Scientist: What stands out on this target, the NifU N-terminal domain-containing protein from a Planctomycetota bacterium? I see a phenylalanine on a loop that meets four side chains of our 70-residue starting minibinder. Here are both chains.

Target sequence: MPTATEPILTRAAEARLRAPRTRGAFRPIDAARRQLGLLQVADGEGQAAIAWLVDLPTGRIEDARFLAFGSRWSHPLADAFTQLAKGQLVAEACAIRPATVEAMLRDTPATAACEEGELAFIPDLQRRALAVLPLIKLLPKPAEKLVYQRKRKQDWTAADEKWLPLSLLKKIATADAAVKRVLADKAPAASHRIEGLHDDFRVVVIVSGVSASERETLGLFVTSALKAIHPDLTAELS
Starting binder sequence: MFEYNPEIFLRDLISSFPEYAEIYKIDIDDVENDKDLIIVLSHLYKKIKEEGDPGFAEVLKVFLLKLKSR

Backbone model:
């Protein structure tokens, strides 16, 4: 049985968790199509983020969304806050009292839905929104001038057929296995992790426990092993 | 304390940015732990920042920091 410290969501909060009204994000193109400014902030504790489409001449929030990644309370609180903010001026939304948002999640008007500490992300979002607002401009997202041309599937080599369809995580796992094998042979005391895979072919490896000269030599061995998977693979060790 | 549900967040992210899911061939079923999620989000962060959405890149950065701290 959970301890007395495990909070139980109110029915109102659970309803918003199951069927949120304002969950989502906006992209710059969403704002550009509507000729609105895009205001995006997250709180410092990582409980939620808001995205507001703002009519810059008036400061009115024409549309609003949130994403939540904090406590069980972050999601319904952010949804309720975002619902209240929609249609208001940014200044008005940033003056909404957290207690007003909390009251929207009460099953019984006299009984608080959650502890006051759960609300702290709201003033932080409001402060950050006010700080960012003067920096927001109308941004038509220009079309990218450089056209990246993908190799046509009919021109794929056997190596392409094995490598290109893999998901990002499967590509990284495949590369990691090759790096691990090289390090087991050439630098068994070293540790590593794959930092990233760029442009499908540039593997960035973080290596600890080796000197700069050892890292350079290992880079050659790792690149050679990766090229056995696909000839275009390269390694960048740091 | 209460934990976020990373699967819901990732689904929201992919549905909001479907072009990145296609470019990287992101498969939610491949994400088995926080390490996998950090990898996916770090790549999205870099791509979104490069394509001129610095506001959402900052949102992802905050989320990444939170994820790395648990």
């Amino acid at each position: 049985m959970p301890t007395a410290t495990e909070p139980i969501l109110t029915r109102a909060a659970e309803a918003r968790l199951r069927a949120p009204r304002t969950r989502g994000a906006f992209r710059p193109i969403d704002a550009a199509r509507r000729q609105l400014g895009l205001l995006q902030v997250a709180d410092g504790e990582g409980q939620a983020a808001i995205a507001w489409l703002v009519d810059l001449p008036t400061g009115r929030i024409e549309d609003a969304r949130f994403l939540a990644f904090g406590s069980r309370w972050s999601h319904p609180l952010a949804d309720a806050f975002t619902q209240l903010a929609k249609g208001q001026l940014v200044a008005e939304a940033c003056a909404i009292r957290p207690a007003t948002v909390e009251a929207m999640l009460r099953d019984t008007p006299a009984t608080a839905a959650c502890e006051e500490g759960e609300l702290a992300f709201i003033p932080d979002l409001q402060r950050r929104a006010l700080a960012v607002l003067p920096l927001i401009k109308l941004l038509p997202k220009p079309a990218e001038k450089l056209v990246y041309q993908r190799k046509r599937k009919q021109d794929w080599t056997a190596a392409d057929e094995k490598w290109l369809p893999l998901s990002l995580l499967k590509k990284i796992a495949t590369a990691d296995a090759a790096v691990k094998r090289v390090l087991a042979d050439k630098a068994p005391a070293a540790s590593h992790r794959i930092e990233g895979l760029h442009d499908d072919f540039r593997v960035v490896v973080i290596v600890s426990g080796v000197s700069a000269s050892e890292r350079e030599t290992l880079g050659l061995f790792v690149t050679s092993a990766l090229k056995a998977i696909h000839p275009d693979l390269t390694a960048e060790l740091s | 304390m209460f934990e976020y549900n990373p699967e819901i967040f990732l689904r929201d992210l992919i549905s909001s940015f479907p072009e990145y899911a296609e470019i990287y061939k992101i498969d939610i079923d491949d994400v088995e732990n926080d390490k996998d999620l950090i990898i996916v989000l770090s790549h999205l962060y870099k791509k979104i920042k490069e394509e001129g959405d610095p506001g959402f890149a900052e949102v992802l950065k905050v989320f990444l920091l939170k994820l790395k701290s648990r």

Colleague: That phenylalanine is the target's F69, met by the binder's Y4, F9, F63 and K66. Around it lie a small greasy strand patch (V41, A42, A49), two arginines (R23, R27) and a helix carrying L168, L169, K170 and I172. The structures are models, and every verdict on binding is likewise a prediction, resting on a computed score for the interface, not a measurement.

Scientist: Take I23V on binder helix 2 with K66R on helix 4. How does that candidate do?

Colleague: It scores level with the parent sequence, which stays. V23, like I23, only grazes the target's R150. R66 keeps the side-chain H-bond to the backbone of E45 and the contact with G46, but gives up F69. Both mutations are conservative in character, which probably explains the small effect.

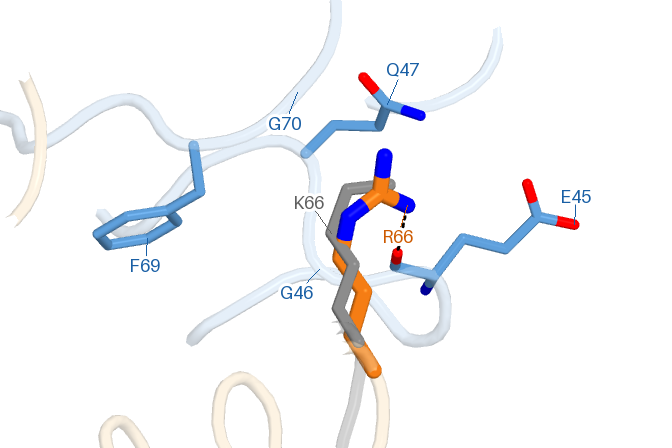
Close-up of K66R, with the old side chain in gray, the new one in orange and target residues E45, G46, Q47, F69 and G70 in blue. Only one of the repeated predictions is pictured each time, with dashes for its possible hydrogen bonds; a bond that most other predictions lack is treated as absent in the text.

Scientist: Next, three mutations together: Y4W in the N-terminal loop, D53E in the loop before helix 4, and F56D on helix 4.

Colleague: This candidate scores far below the parent sequence, so nothing carries forward. Y4 packs against F69 and pairs backbone to backbone with G70; D53 touches P28 and H-bonds to Q40; F56 covers Q40 and L67. With the mutations, the model can't settle on a docked arrangement, so their new contacts can't be read. F56D puts a charge where an aromatic ring met L67, a plausible part of the problem, but the three aren't separated.

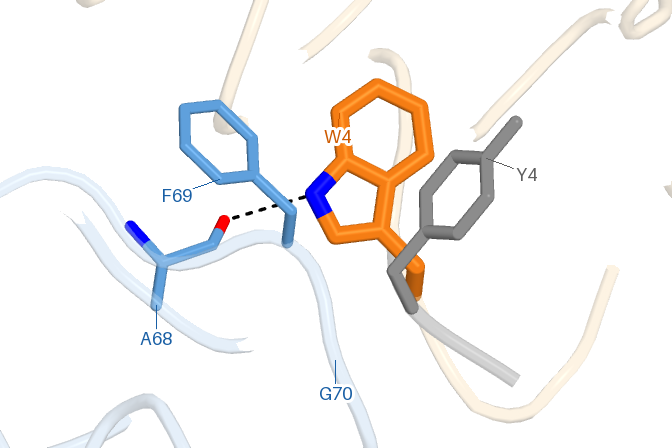
Close-up of Y4W, with target residues A68, F69 and G70.

Scientist: What about F9I on helix 1 plus K66Y on helix 4?

Colleague: Below the parent sequence, which we keep. I9 still reaches F69, whereas Y66 loses the H-bond to E45's backbone and the G46 contact, merely brushing F69. Nearby, F56 loses Q40, and V59 trades V41 for F69. My inference is that tyrosine can't replace lysine's long, charged reach here, though F9I may share the blame.

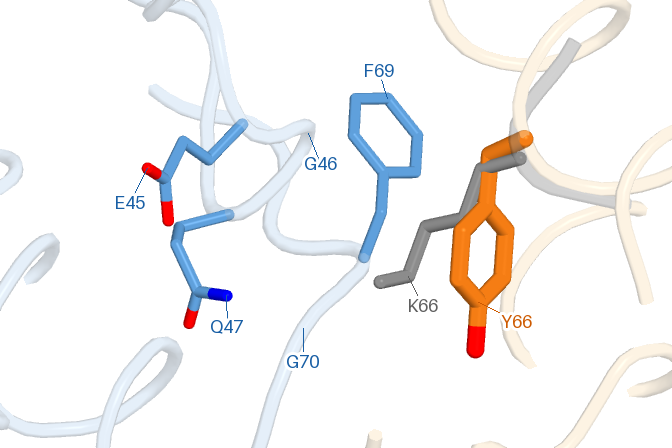
Close-up of K66Y, with target residues E45, G46, Q47, F69 and G70.

Scientist: And D12Y on helix 1, with K66R again?

Colleague: Far below; the parent sequence stands. D12 forms a salt bridge with the target's R23 and touches L67. Y12 drops the salt bridge, keeps L67 and reaches G24 and A25, with an H-bond to their backbone. R66 holds its spot well, H-bonding to the backbone of E45, G46 and F69. Suspicion therefore falls on D12Y, perhaps because a bulky ring replaces a small acid: K46 loses H198, F56 loses L67 and V59 loses V41.

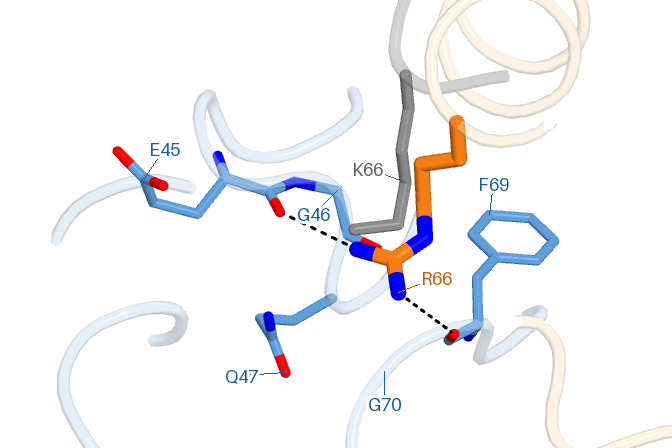
Close-up of K66R in the candidate that also carries D12Y, with target residues E45, G46, Q47, F69 and G70.

Scientist: Now two methionines: Y24M at the end of helix 2 and V59M on helix 4.

Colleague: That one scores below the parent sequence, so neither is kept. Y24 packs on L168 and pairs with its backbone; M24 hardly meets it, although K25 takes over the backbone pairing. V59 sits on V41, A42 and A49, and M59 loses V41. A long, flexible side chain may suit that small patch less well than a compact one, but the two mutations can't be told apart.

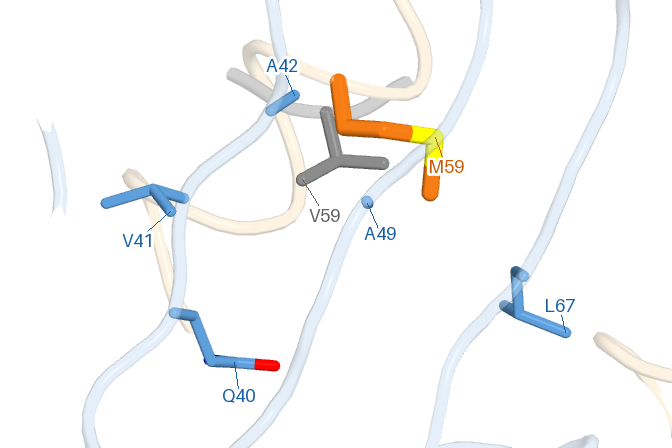
Close-up of V59M, with target residues Q40, V41, A42, A49 and L67.

Scientist: Suppose position 59 shrinks instead, V59A, alongside V40K on helix 3?

Colleague: Far below, and the parent sequence is unchanged. V40 rests on L169, and V59 on V41, A42 and A49. The model finds no dependable placement for this candidate, so its contacts stay unknown. Lysine brings charge to a greasy contact while alanine removes bulk from another; either could hurt.

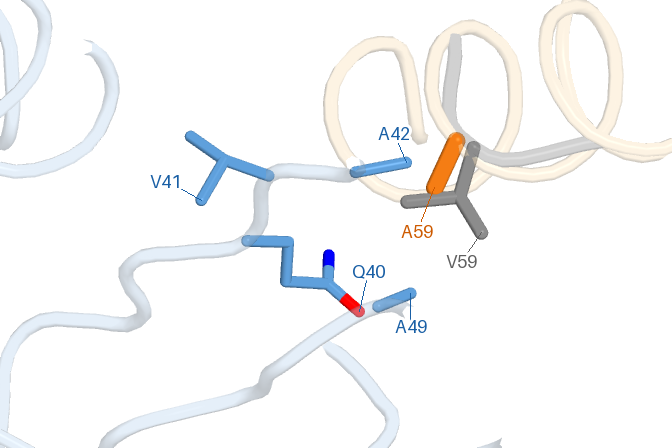
Close-up of V59A, laid onto the earlier design's pose, with target residues Q40, V41, A42 and A49.

Scientist: Then V59I, with D30E in the loop between helices 2 and 3?

Colleague: It scores above the parent sequence and becomes the new parent. I59 keeps V41, A42 and A49 and adds Q40. E30 keeps D30's H-bond to S167 and salt bridge with K170, while losing L169. The extra greasy bulk at 59 is a reasonable explanation, but D30E came along too.

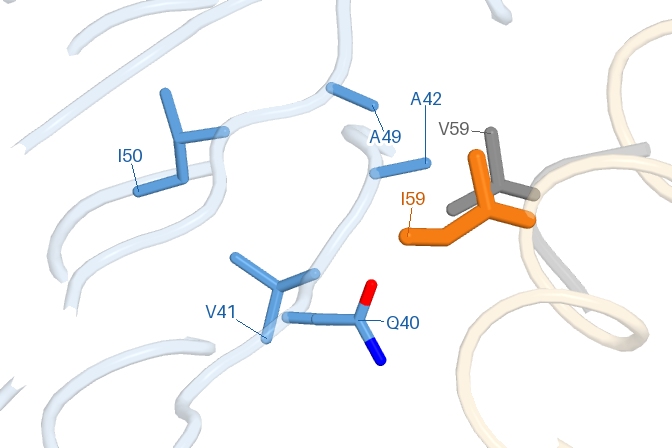
Close-up of V59I, with target residues Q40, V41, A42, A49 and I50.

Scientist: On that new parent, how about F2R near the N-terminus and K66P on helix 4?

Colleague: Far below, so the parent sequence stays. F2 only skims F69 and G70, and R2 finds no lasting contact. K66, which here H-bonds to G46's backbone and packs on G46, becomes a proline touching nothing steadily. Proline lacks lysine's charged amine and tends to disrupt helices, so K66P is a likely culprit, though not an isolated one.

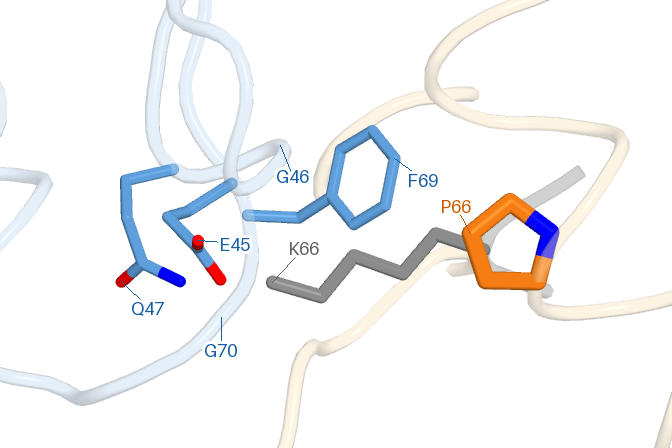
Close-up of K66P, with target residues E45, G46, Q47, F69 and G70.

Scientist: Three more at once: K25L and E30R in loops, V62A on helix 4.

Colleague: Also far below; all three are dropped. K25 leaves P165 and S167 for R150 when it becomes leucine. E30's H-bond to S167 and salt bridge with K170 vanish, and R30 only grazes S167 and L169. A62 loses A42, while I59 loses V41 and A42. Placing a positive charge near the target's K170 is the clearest likely fault, but the other two may contribute.

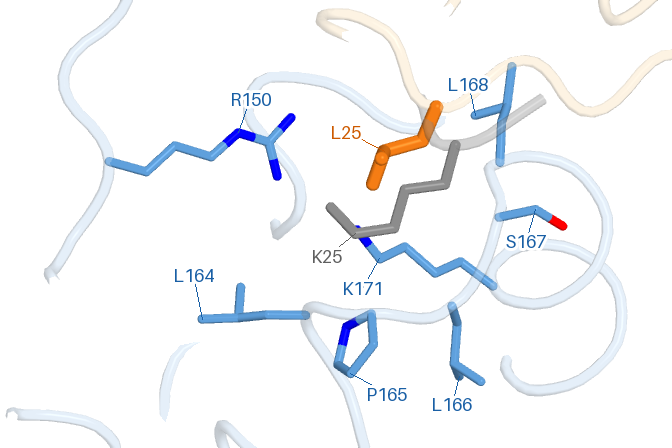
Close-up of K25L, with target residues R150, L164, P165, L166, S167, L168 and K171.

Scientist: What of E19M on helix 2 and F56L on helix 4?

Colleague: Below the parent sequence, which remains in place. E19 has a salt bridge with R27 that M19 cannot form. F56 covers A25, Q40 and L67, while L56 scarcely meets Q40, and I59 lets go of A42. A lost charge pair and a lost aromatic surface both fit the drop; their shares are unknown.

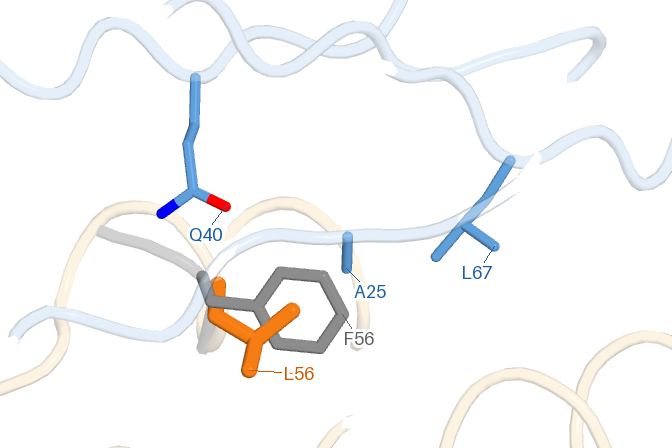
Close-up of F56L, with target residues A25, Q40 and L67.

Scientist: And on helix 3, K35R with I39L?

Colleague: This candidate scores above the parent sequence and replaces it. L39 meets L169 and I172 just as I39 does. K35 has no steady partner, and R35 only skims I194. The contacts don't explain the gain; they show only that leucine serves as well as isoleucine in touching this greasy spot.

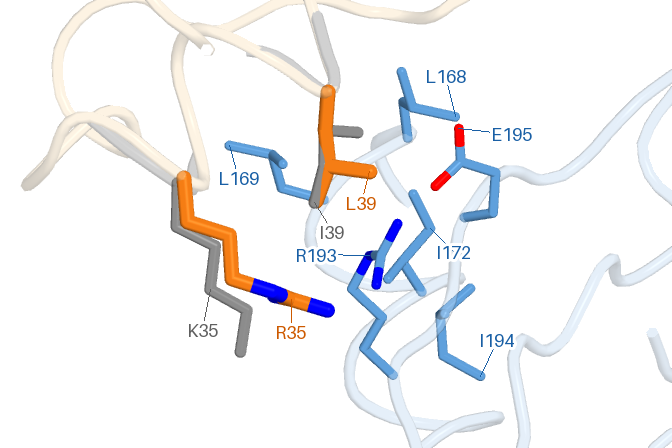
Close-up of I39L and K35R, with target residues L168, L169, I172, R193, I194 and E195.

Scientist: From there, N5S in the N-terminal loop, S16I at the end of helix 1 and I23F on helix 2?

Colleague: Above again, so all three go into the parent sequence. I16 now packs on A25, R27 and L67, while its backbone keeps the H-bond to R27. F23 holds Y148 and adds packing on R150, its backbone still H-bonded there. Position 5 touches nothing steadily before or after. More hydrophobic surface at 16 and 23 is the likely source of the gain, in unknown proportion.

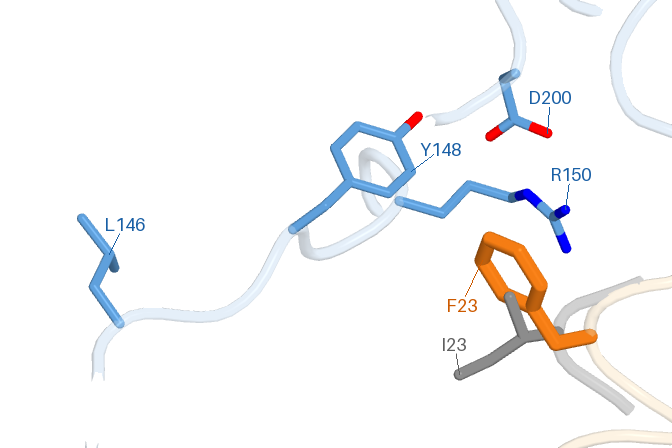
Close-up of I23F, with target residues L146, Y148, R150 and D200.

Scientist: Does D12Q on helix 1, with D36L on helix 3, change anything?

Colleague: It scores level with the parent sequence, so we leave the parent alone. Q12 gives up the salt bridge with R23 and barely touches R23 or L67. L36 still packs on L169, but L39 no longer does. Glutamine is polar and modest in size, which may be why it is tolerated, unless D36L offsets a cost.

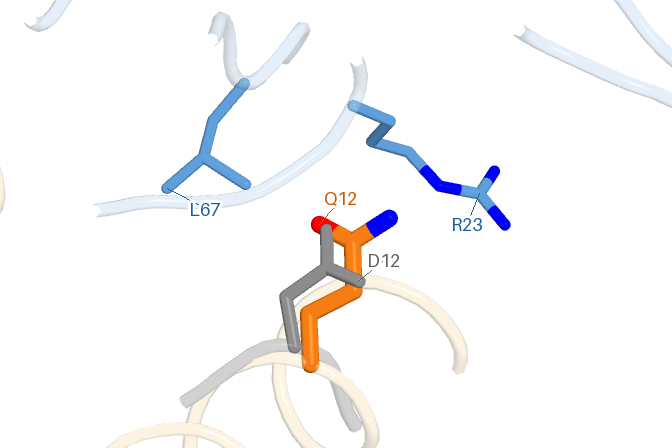
Close-up of D12Q, with target residues R23 and L67.

Scientist: Y24L and K25Q, side by side where helix 2 ends?

Colleague: Level once more, with no change of parent. L24 loses the backbone pairing and most of its contact with L168, but Q25 picks up that pairing. Q25 also H-bonds to R150, K171 and the backbone of L164 and L166, while losing its packing on P165 and L166. The new polar contacts may balance the losses.

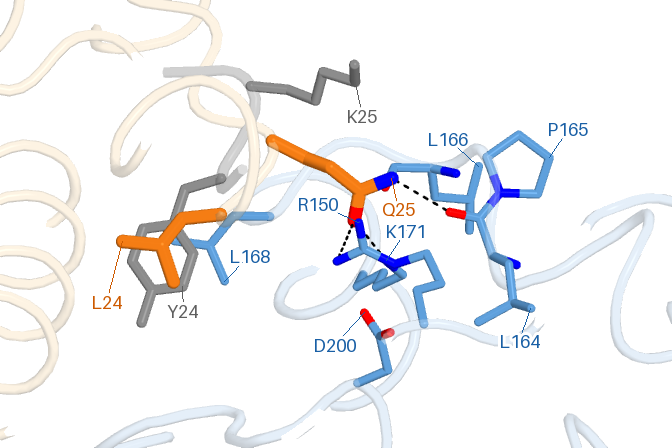
Close-up of K25Q and Y24L, with target residues R150, L164, P165, L166, L168, K171 and D200.

Scientist: On helix 4, P54E and F63Y?

Colleague: No real difference in score; the parent sequence holds. Y63 packs on F69 just as F63 does, probably because both are aromatic. Position 54 has no steady target contact either way.

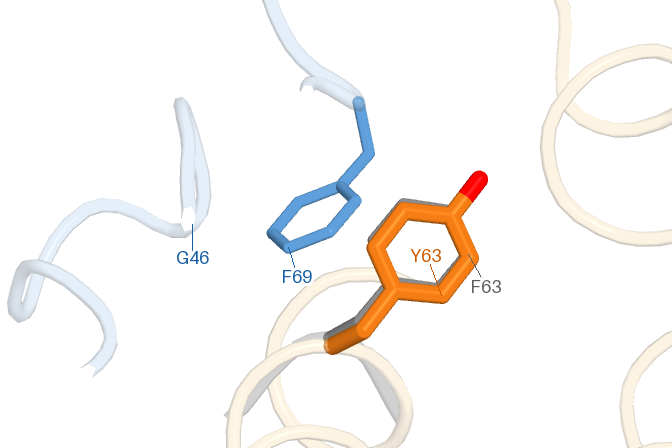
Close-up of F63Y, with target residues G46 and F69.

Scientist: And F17Y in the loop after helix 1, K46R on helix 3 and L64I on helix 4?

Colleague: About even with the parent sequence, which is retained. Y17 still packs on R27. R46 stays on H198 and adds an H-bond to it; K46 has the target's like-charged R202 close by, and arginine keeps that positive charge. Position 64 meets nothing steadily. Similar chemistry at each position fits the flat result.

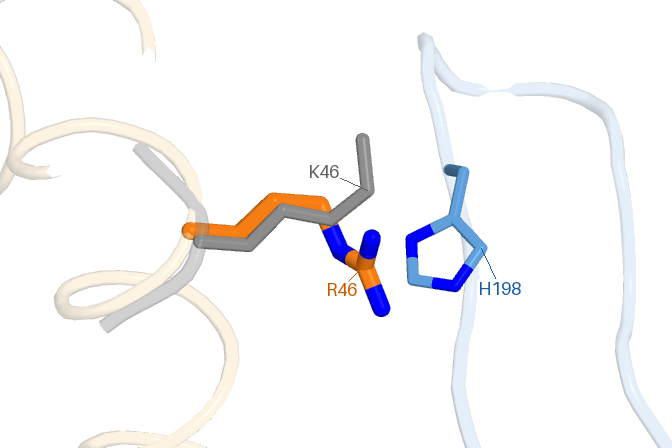
Close-up of K46R, with target residue H198.

Scientist: So which sequence comes out on top?

Colleague: The parent sequence that took in N5S, S16I and I23F, on top of D30E, V59I, K35R and I39L. It scores far above the starting binder, and its modelled interface is confident.

Final binder sequence: MFEYSPEIFLRDLISIFPEYAEFYKIDIDEVENDRDLILVLSHLYKKIKEEGDPGFAEILKVFLLKLKSR

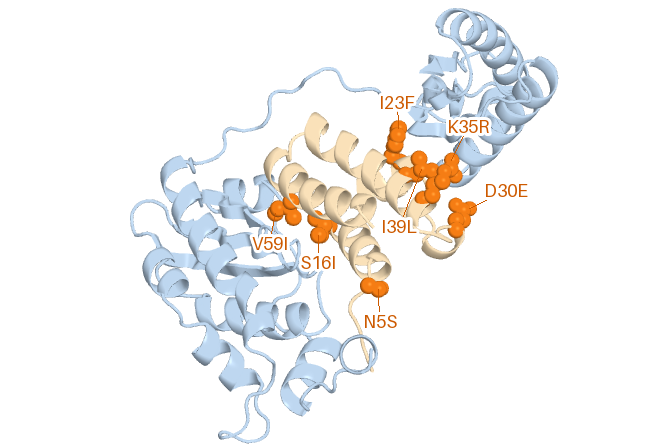
The whole final complex, with the target in pale blue, the binder in pale orange and the side chains that differ from the start as orange spheres.

Scientist: What does this target want from a binder, then?

Colleague: The predictions favor a greasy core with matched charges around it. On the binder's helix 4, they favor isoleucine at 59 against V41, A42 and A49; methionine and alanine there appear only in lower-scoring candidates. Keep phenylalanine at 56, since aspartate and leucine both came with losses, and an aromatic at 63 for F69. At 66, lysine or arginine suits the E45–G46 backbone, while tyrosine and proline came with drops.

Scientist: And the rest of the surface?

Colleague: Isoleucine at 16 and phenylalanine at 23 look favorable near R27 and R150. Leucine or isoleucine at 39 fits L169 and I172, and 40 should probably stay greasy. An acid at 30 suits K170, and one at 19 suits R27; avoid arginine at 30. At 12, aspartate or glutamine seems acceptable and tyrosine risky. Positions 24 and 25 are less settled: leucine with glutamine holds level, while Y24M and K25L sit in weaker-scoring candidates. Most of these mutations were tried in company, so treat each preference as a lead, not a proven cause.